Reading an antibody interface with a VRR-NUC domain-containing protein

Our target is a VRR-NUC domain-containing protein, with this sequence: MERERDIEKYLKAQVEEMGGLFMKFVSPGNDGVPDRIAIMPGGHVWFVELKTSKGRTTAIQEWQIEQLKKRDVPAIVVKGMIGARVFIETLRDEQDGLL

Our starting binder is an antibody Fv: VH: EVQLVESGGGLVQPGRSLRLSCTASGFTFSKYWMSWVRQAPGKGLEWVAEIRKRRRRYHTEYAESVKGRFTISRDDSKSIVYLQMNSLRTEDTALYYCTRDMISYADDGTLNDNDDLVWGKGTTVTVSS VL: DIQMTQSPSSVSASVGDRVTITCRASQSVVFYLNWYQQKPGKAPKLLIYAASNLASGVPSRFSGSGSGTDFTLTISSLQPEDFASYFCQQFNSAPYTFGGGTKVEME

Computed backbone of the complex, before any changes:
Amino acid sequence: MERERDIEKYLKAQVEEMGGLFMKFVSPGNDGVPDRIAIMPGGHVWFVELKTSKGRTTAIQEWQIEQLKKRDVPAIVVKGMIGARVFIETLRDEQDGLL
Amino acid sequence: EVQLVESGGGLVQPGRSLRLSCTASGFTFSKYWMSWVRQAPGKGLEWVAEIRKRRRRYHTEYAESVKGRFTISRDDSKSIVYLQMNSLRTEDTALYYCTRDMISYADDGTLNDNDDLVWGKGTTVTVSS
Amino acid sequence: DIQMTQSPSSVSASVGDRVTITCRASQSVVFYLNWYQQKPGKAPKLLIYAASNLASGVPSRFSGSGSGTDFTLTISSLQPEDFASYFCQQFNSAPYTFGGGTKVEME
């Protein structure tokens, strides 16, 4: 059974292996903001809402992600270990100039 | 119903070429990464190649055993994935399966629990003098 | 390349038996391991994805466990339709290598 802690540990390790930073993100007074931030070489920043395979985003979380996307800021929901793998492949493609 | 139908297999001499096709139906083809997997007679399974979707610039990966000889490509307007096989060797003899990759479905980094990996029925390639 | 060692290569069993198949990876694949069932003349069918998740339409007598390098597929009570070959595959990194397979056959 995957847990959010296992997903976060995997993401942090993979992001750091690529030379990036994977950090918690907190914005007091702003409910539903993505709870993680990935900062990659080349100035590429992603806001990440982390969920287990069974987790669901709330309406406020979806709204916050949409607000970031409207301003051309990458924001993503990473769901489960499969979602984590997809996200890591996306970061690798970005680092290789494939996006 | 999701279907993958491979074609283009046959008997060829070493050093020759074949192009395999896989026609997809029953799902939004352009949203998925696609792969080829082969199985030599009486042997196990060997992953051959993958091709990603347009949003990922159709990025490709290959098994070392086929790199430089095989090319995977796709035509999203026709829902077809291809495998161009050049400089064929006897060890390329196998049943070739087309697969729909479950990892690639989610555009936002998530995967729907209902999106399973899918296999075609395969097409046989025999490389023999 | 990540080597996948699957054991046993074959097992003789009866209907109702508990069958356990293992897969060992030469380096960690985290949770990124699938299990497939293959009957003669048929394409493989996904049973378990990402180590422990049951694929759609697969009976609950099938279960998967493990992470890192050691993985197990368990059939809790073997049914007549379960006599087949079973393969693991890692998808942590290309090439996405398969185990050598396990043939489950009637005793």

Binder residues carry H: for the heavy chain or L: for the light, target residues have no prefix, and numbering runs sequentially along each chain. Nothing here is measured: the structures are models, and every effect on binding is computed from them.

The site centers on a helical stretch of the target. At one end, the light chain gathers around M81, I82 and R85, along with nearby Y10. Farther along, H:W33 rests on E89, while H:R52 forms salt bridges with E89 and D93, and H:R56 with D93. Each variant is built on the best design so far, which we call the reference, and compared with it.

We begin with H:G109D, in CDR-H3. In silico, its affinity is on par with the reference. The glycine only grazes I76 and V77, and the aspartate finds no lasting partner, so the added charge appears to have nothing to work with. H:M102 picks up a contact with I82, but we keep the starting design.

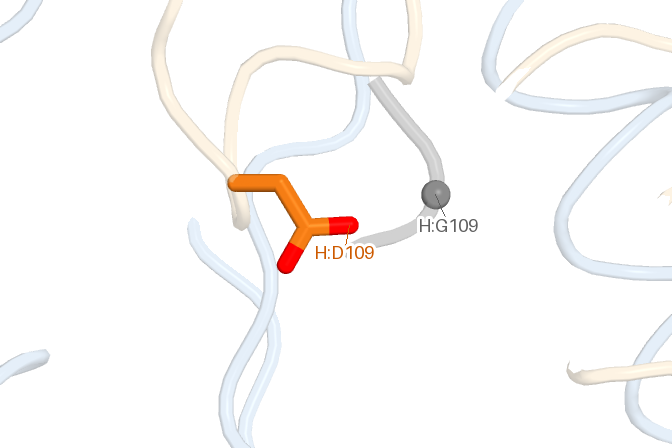
H:G109D, with the old binder laid onto the new pose, the old side chain gray and the new one orange; target residues are blue in close-ups, but none is near enough here. Here and below, any dashes link polar atoms that lie close in one sampled model; some don't hold up in repeat predictions, and the text doesn't count them.

Now H:T110F, L:Y32R, L:A50G and L:Y96N on the binder: predicted binding is far down. In the reference, L:Y32 lies against Y10, M81 and R85 and hydrogen-bonds to the target backbone. L:A50 meets I82, H:T110 meets V77, and L:Y96 brushes R85. The variant cannot be placed reliably, so its contacts are unknown. Trading an aromatic ring for a positive charge beside R85 is a plausible problem, though we cannot single it out.

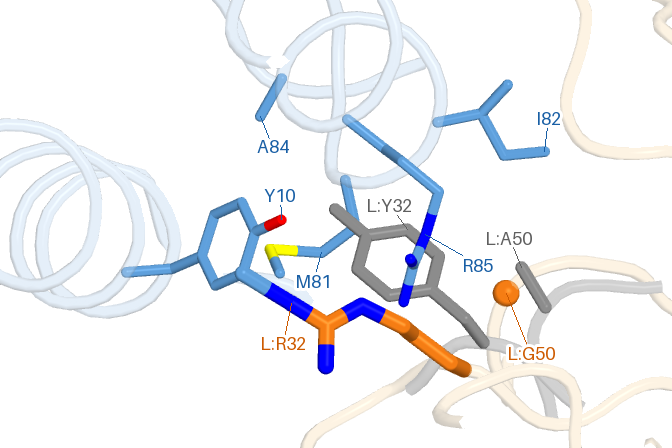
L:Y32R and L:A50G, with target Y10, M81, I82, A84 and R85.

Next come H:R57V and L:F91V; relative to the reference, modelled binding is about unchanged. H:57 stays at the fringe, near L98. At L:91, valine gives up the ring's contact with I82 but keeps the backbone hydrogen bond to R85. The pose shifts, and H:R54 takes up a salt bridge to D93 as H:R56 loses one, which may help balance the result. The reference stays.

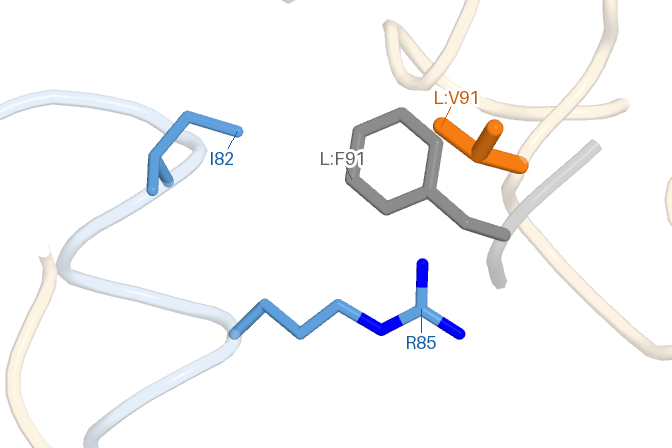
L:F91V, with target I82 and R85.

If the binder takes on H:Y105A, its engagement with the target is expected to improve. This CDR-H3 tyrosine has no stable contact, whereas the alanine sits against E89. H:I103 also reaches R85 and L:F31 reaches D6, although H:R56 loses its hydrogen bond to T90 and H:T110 leaves V77. A smaller side chain may let the loop settle closer to the helix. This becomes our reference.

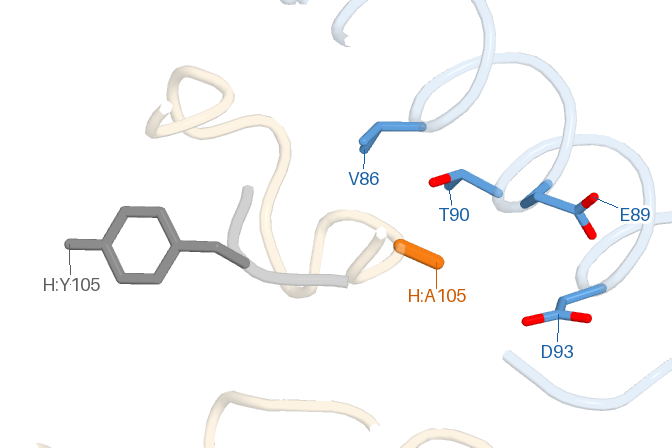
H:Y105A, with the old binder laid onto the new pose, beside target V86, E89, T90 and D93.

For L:Y96G, computed affinity is level with the reference. The CDR-L3 tyrosine only skims R85, and glycine makes no steady contact. Removing a whole ring has little effect, which suggests that it contributes little to the interface. We do not carry the mutation forward.

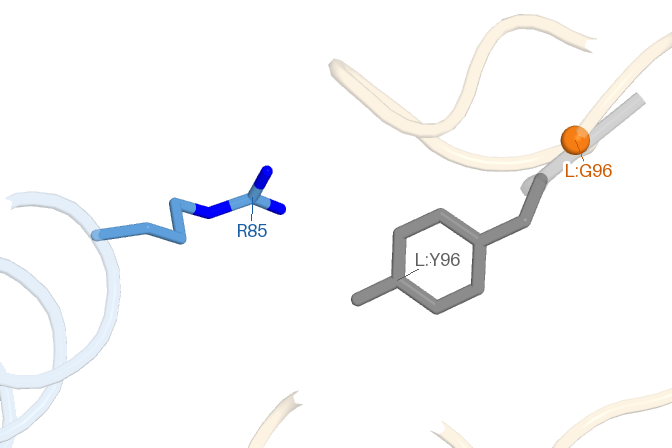
L:Y96G, with target R85.

L:N92W, in the same loop: predicted binding is sharply down. The backbone hydrogen bond to R85 survives, the tryptophan adds packing against Y10, and H:D113 even gains a salt bridge to K79. These contacts do not explain the loss. The large ring may be hard to accommodate here, but that is a guess. We keep the asparagine.

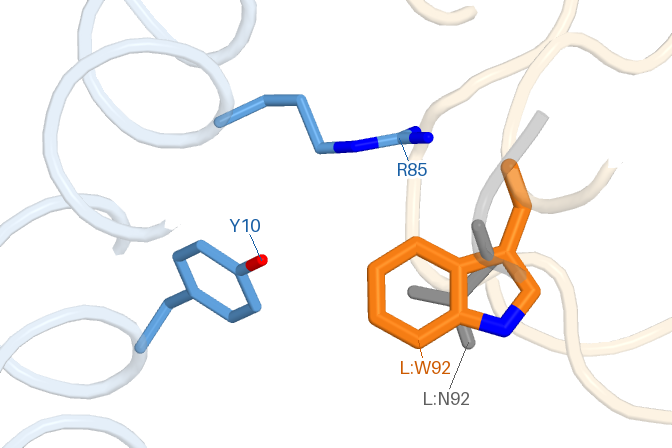
L:N92W, with target Y10 and R85.

We turn to H:G109Y with L:Y32F; relative to the reference, modelled binding improves greatly. Where glycine hardly reaches W46 and I76, tyrosine lays its ring against W46 and P74, the kind of aromatic and proline surfaces that suit it. L:F32 keeps the packing on Y10, M81 and R85 but lacks the hydroxyl that bonded to the M81 backbone. H:A106 also settles against T90. The new ring is the likelier source of the gain, though the pair does not isolate it. Both mutations enter the reference.

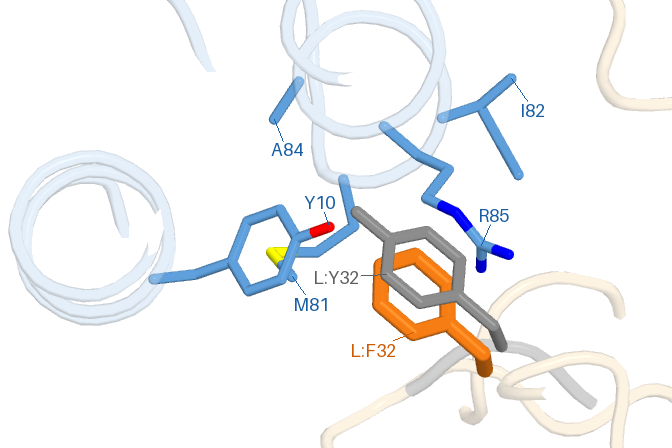
L:Y32F, with target Y10, M81, I82, A84 and R85.

If the binder now takes on H:M102L and H:Y109M, its engagement is expected to be badly impaired. The branched leucine barely reaches I82, which methionine covered. At H:109, the flexible methionine holds W46 but loses P74. H:I103 also leaves I82 and H:A106 leaves T90, so the disturbance seems to spread along CDR-H3. Neither mutation is kept.

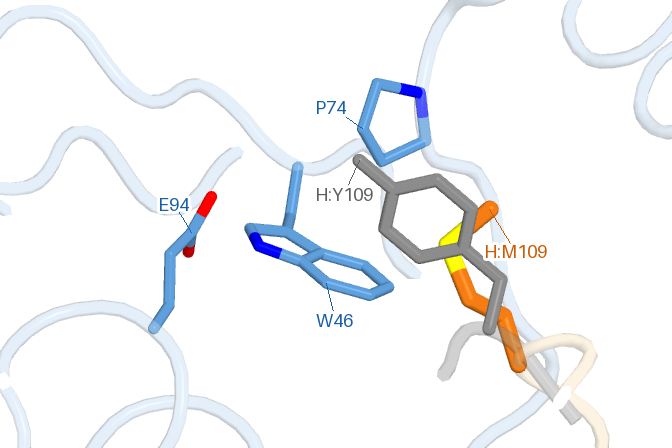
H:Y109M, with target W46, P74 and E94.

With H:R55K, H:A106P, H:L111D and L:N92T together, affinity in silico falls far below the reference. The lysine keeps the charge but loses the arginine's hold on D93 and L98. Proline, which has no backbone NH, touches V86 but forfeits the hydrogen bond to T90. H:D111 trades nonpolar contact with V86 for a salt bridge to K79, while L:T92 retains the backbone bond to R85. The new ion pair apparently cannot repay the losses, and the reference stands.

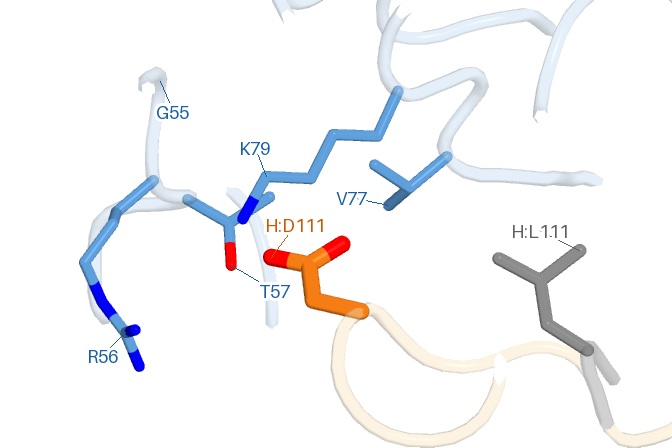
H:L111D, with the old binder laid onto the new pose, beside target G55, R56, T57, V77 and K79.

H:W33Y, H:I103F, H:A105T and L:F32W on the binder: predicted binding is far down. H:F103 adds V86 to its contacts, and L:W32 keeps the same partners as phenylalanine. But H:Y33 and H:T105 both lose their packing against E89, and light-chain contacts with D6, S53 and I82 disappear. Uncovering E89 may matter, as may crowding by the larger side chains. We set this variant aside.

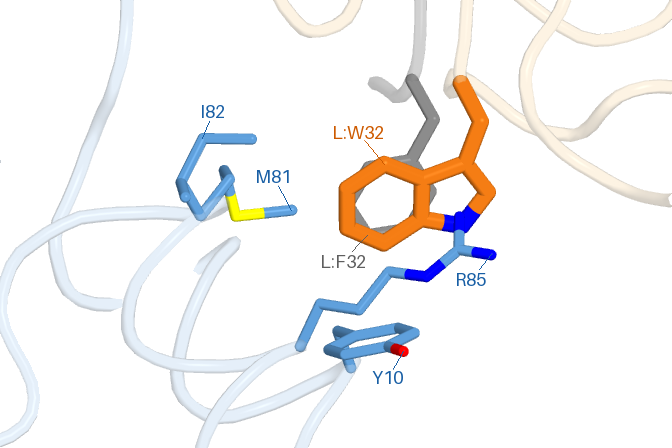
L:F32W, with target Y10, M81, I82 and R85.

Next are H:S104Y, L:F31S, L:F32Y and L:N92D; relative to the reference, modelled binding improves. H:Y104 leans on V86, which serine only grazed. L:S31 lets go of D6 but still meets M81, and the returning L:Y32 restores the hydrogen bond to the M81 backbone. L:D92, about the size of asparagine, keeps its backbone bond to R85 and adds a salt bridge to it. Elsewhere, contacts form with Y10, K79 and L99, while L:F91 loses its bond to R85. We cannot divide the credit, and all four go into the reference.

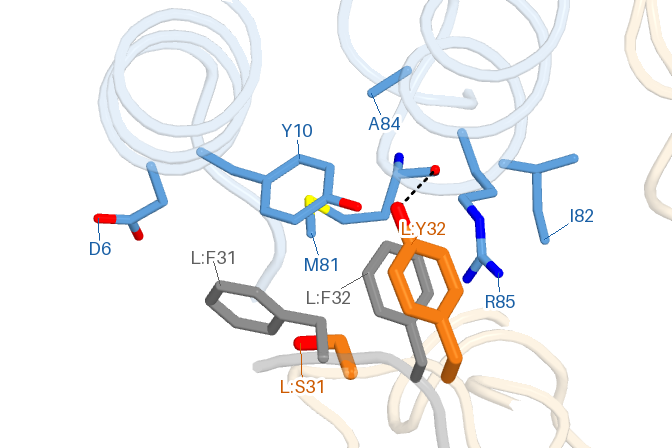
L:F32Y and L:F31S, with target D6, Y10, M81, I82, A84 and R85.

If the binder takes on H:Y109R and L:F91M, its engagement is expected to suffer greatly. Arginine abandons W46 and P74 and hovers near A75 and the like-charged K69. L:M91 makes a backbone bond to R85 but loses I82. The pose moves, and the CDR-H2 salt bridges reshuffle: H:R52 and H:R54 gain them as H:R55 and H:R56 lose theirs to D93. Lost aromatic packing is a reasonable explanation, and we keep both rings.

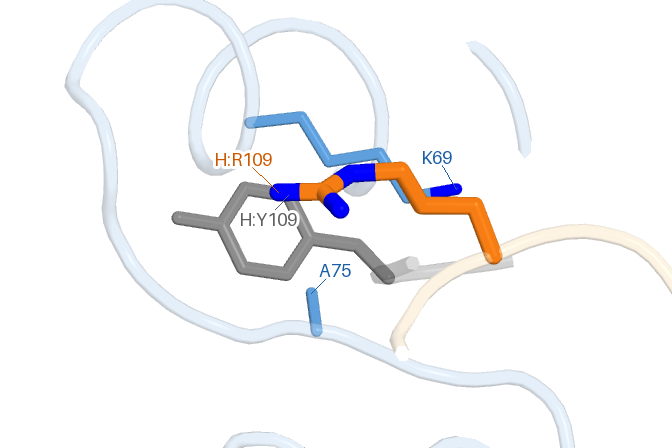
H:Y109R, with the old binder laid onto the new pose, beside target K69 and A75.

For H:Y109N, L:S31R, L:Y32F and L:D92T, computed affinity declines relative to the reference. The asparagine leaves W46 and P74 but hydrogen-bonds to K69 and, backbone to backbone, to V77, which may soften the loss. L:R31 still touches M81. L:F32 drops the bond to the M81 backbone, and L:T92 loses both polar links to R85. The reference is unchanged.

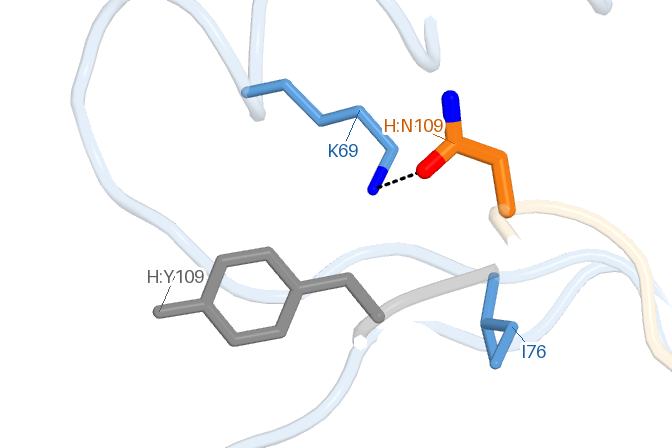
H:Y109N, with the old binder laid onto the new pose, beside target K69 and I76.

H:R52N and L:Y49L on the binder: predicted binding is steeply down. The direct contacts say little, since H:R52 only brushes E89 before asparagine loses touch, and framework position L:49 meets I82 with either side chain. The cost may be indirect, because H:R55 loses its D93 salt bridge and its L99 contact, and H:M102 comes off I82. We keep neither mutation.

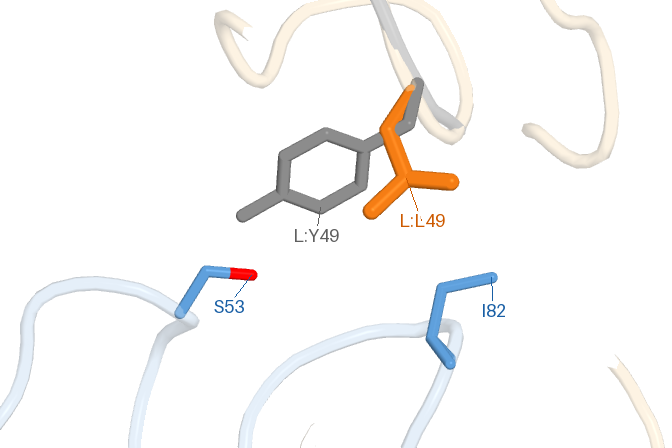
L:Y49L, with target S53 and I82.

Now consider H:Y109F, L:S52N, L:N53D and L:F91L; relative to the reference, modelled binding deteriorates severely. H:F109 holds W46 but not P74, and L:L91 loses I82 while gaining a backbone bond to R85. In CDR-L2, L:N52 loses a faint contact with E2, and L:D53 preserves the hydrogen bond to target S53. H:I103 also leaves I82, and H:R55 loses its salt bridge. Modest changes may be adding up, so we cannot blame the missing hydroxyl alone. The reference holds.

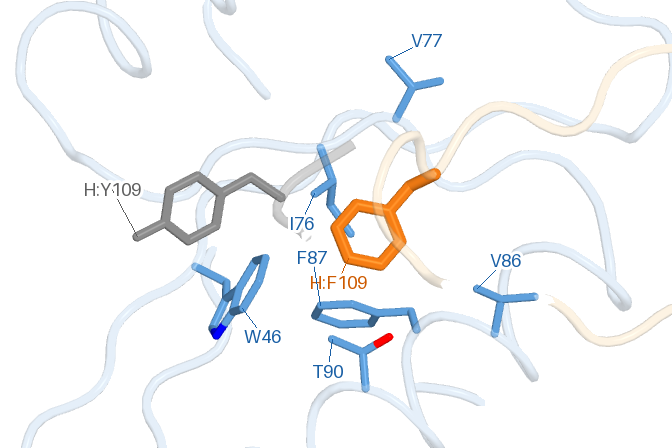
H:Y109F, with target W46, I76, V77, V86, F87 and T90.

The best design of the series therefore carries H:S104Y, H:Y105A, H:G109Y, L:F31S and L:N92D, and it is predicted to bind far better than the start.

Here is its sequence: VH: EVQLVESGGGLVQPGRSLRLSCTASGFTFSKYWMSWVRQAPGKGLEWVAEIRKRRRRYHTEYAESVKGRFTISRDDSKSIVYLQMNSLRTEDTALYYCTRDMIYAADDYTLNDNDDLVWGKGTTVTVSS VL: DIQMTQSPSSVSASVGDRVTITCRASQSVVSYLNWYQQKPGKAPKLLIYAASNLASGVPSRFSGSGSGTDFTLTISSLQPEDFASYFCQQFDSAPYTFGGGTKVEME

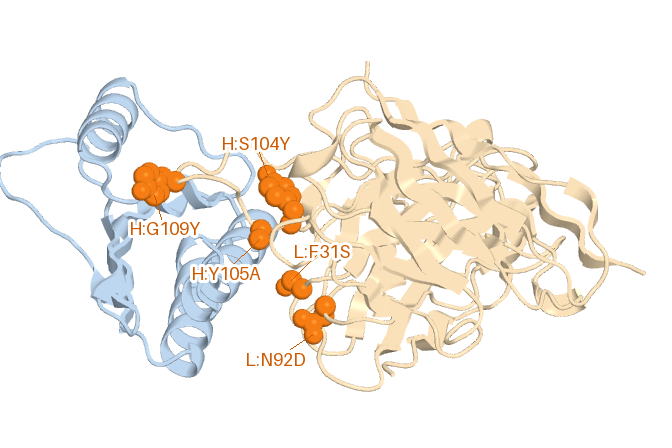
The whole final complex, with the target pale blue, the binder pale orange, and side chains that differ from the start as orange spheres.

So what does this target want? The predictions favor nonpolar cover for I82, supplied by H:M102, H:I103, L:Y49, L:A50 and L:F91, and for V86, supplied by H:Y104 and H:L111. They favor tyrosine or phenylalanine at L:32, against Y10, M81 and R85, and tyrosine at H:109, the only residue tried there that spans W46 and P74. Around this core they favor matching charges: L:D92 for R85, H:D113 for K79, and arginines at H:55 and H:56 for the acidic patch of D93 and D96. Against E89, they favor H:W33 and a small alanine at H:105.

The clearest things to avoid, each tested alone, are tyrosine at H:105 and tryptophan at L:92. With less certainty, since the mutations come in groups, the predictions also discourage replacing H:Y109, putting a charge at L:32 or H:111, and placing proline at H:106, where the backbone bonds to T90.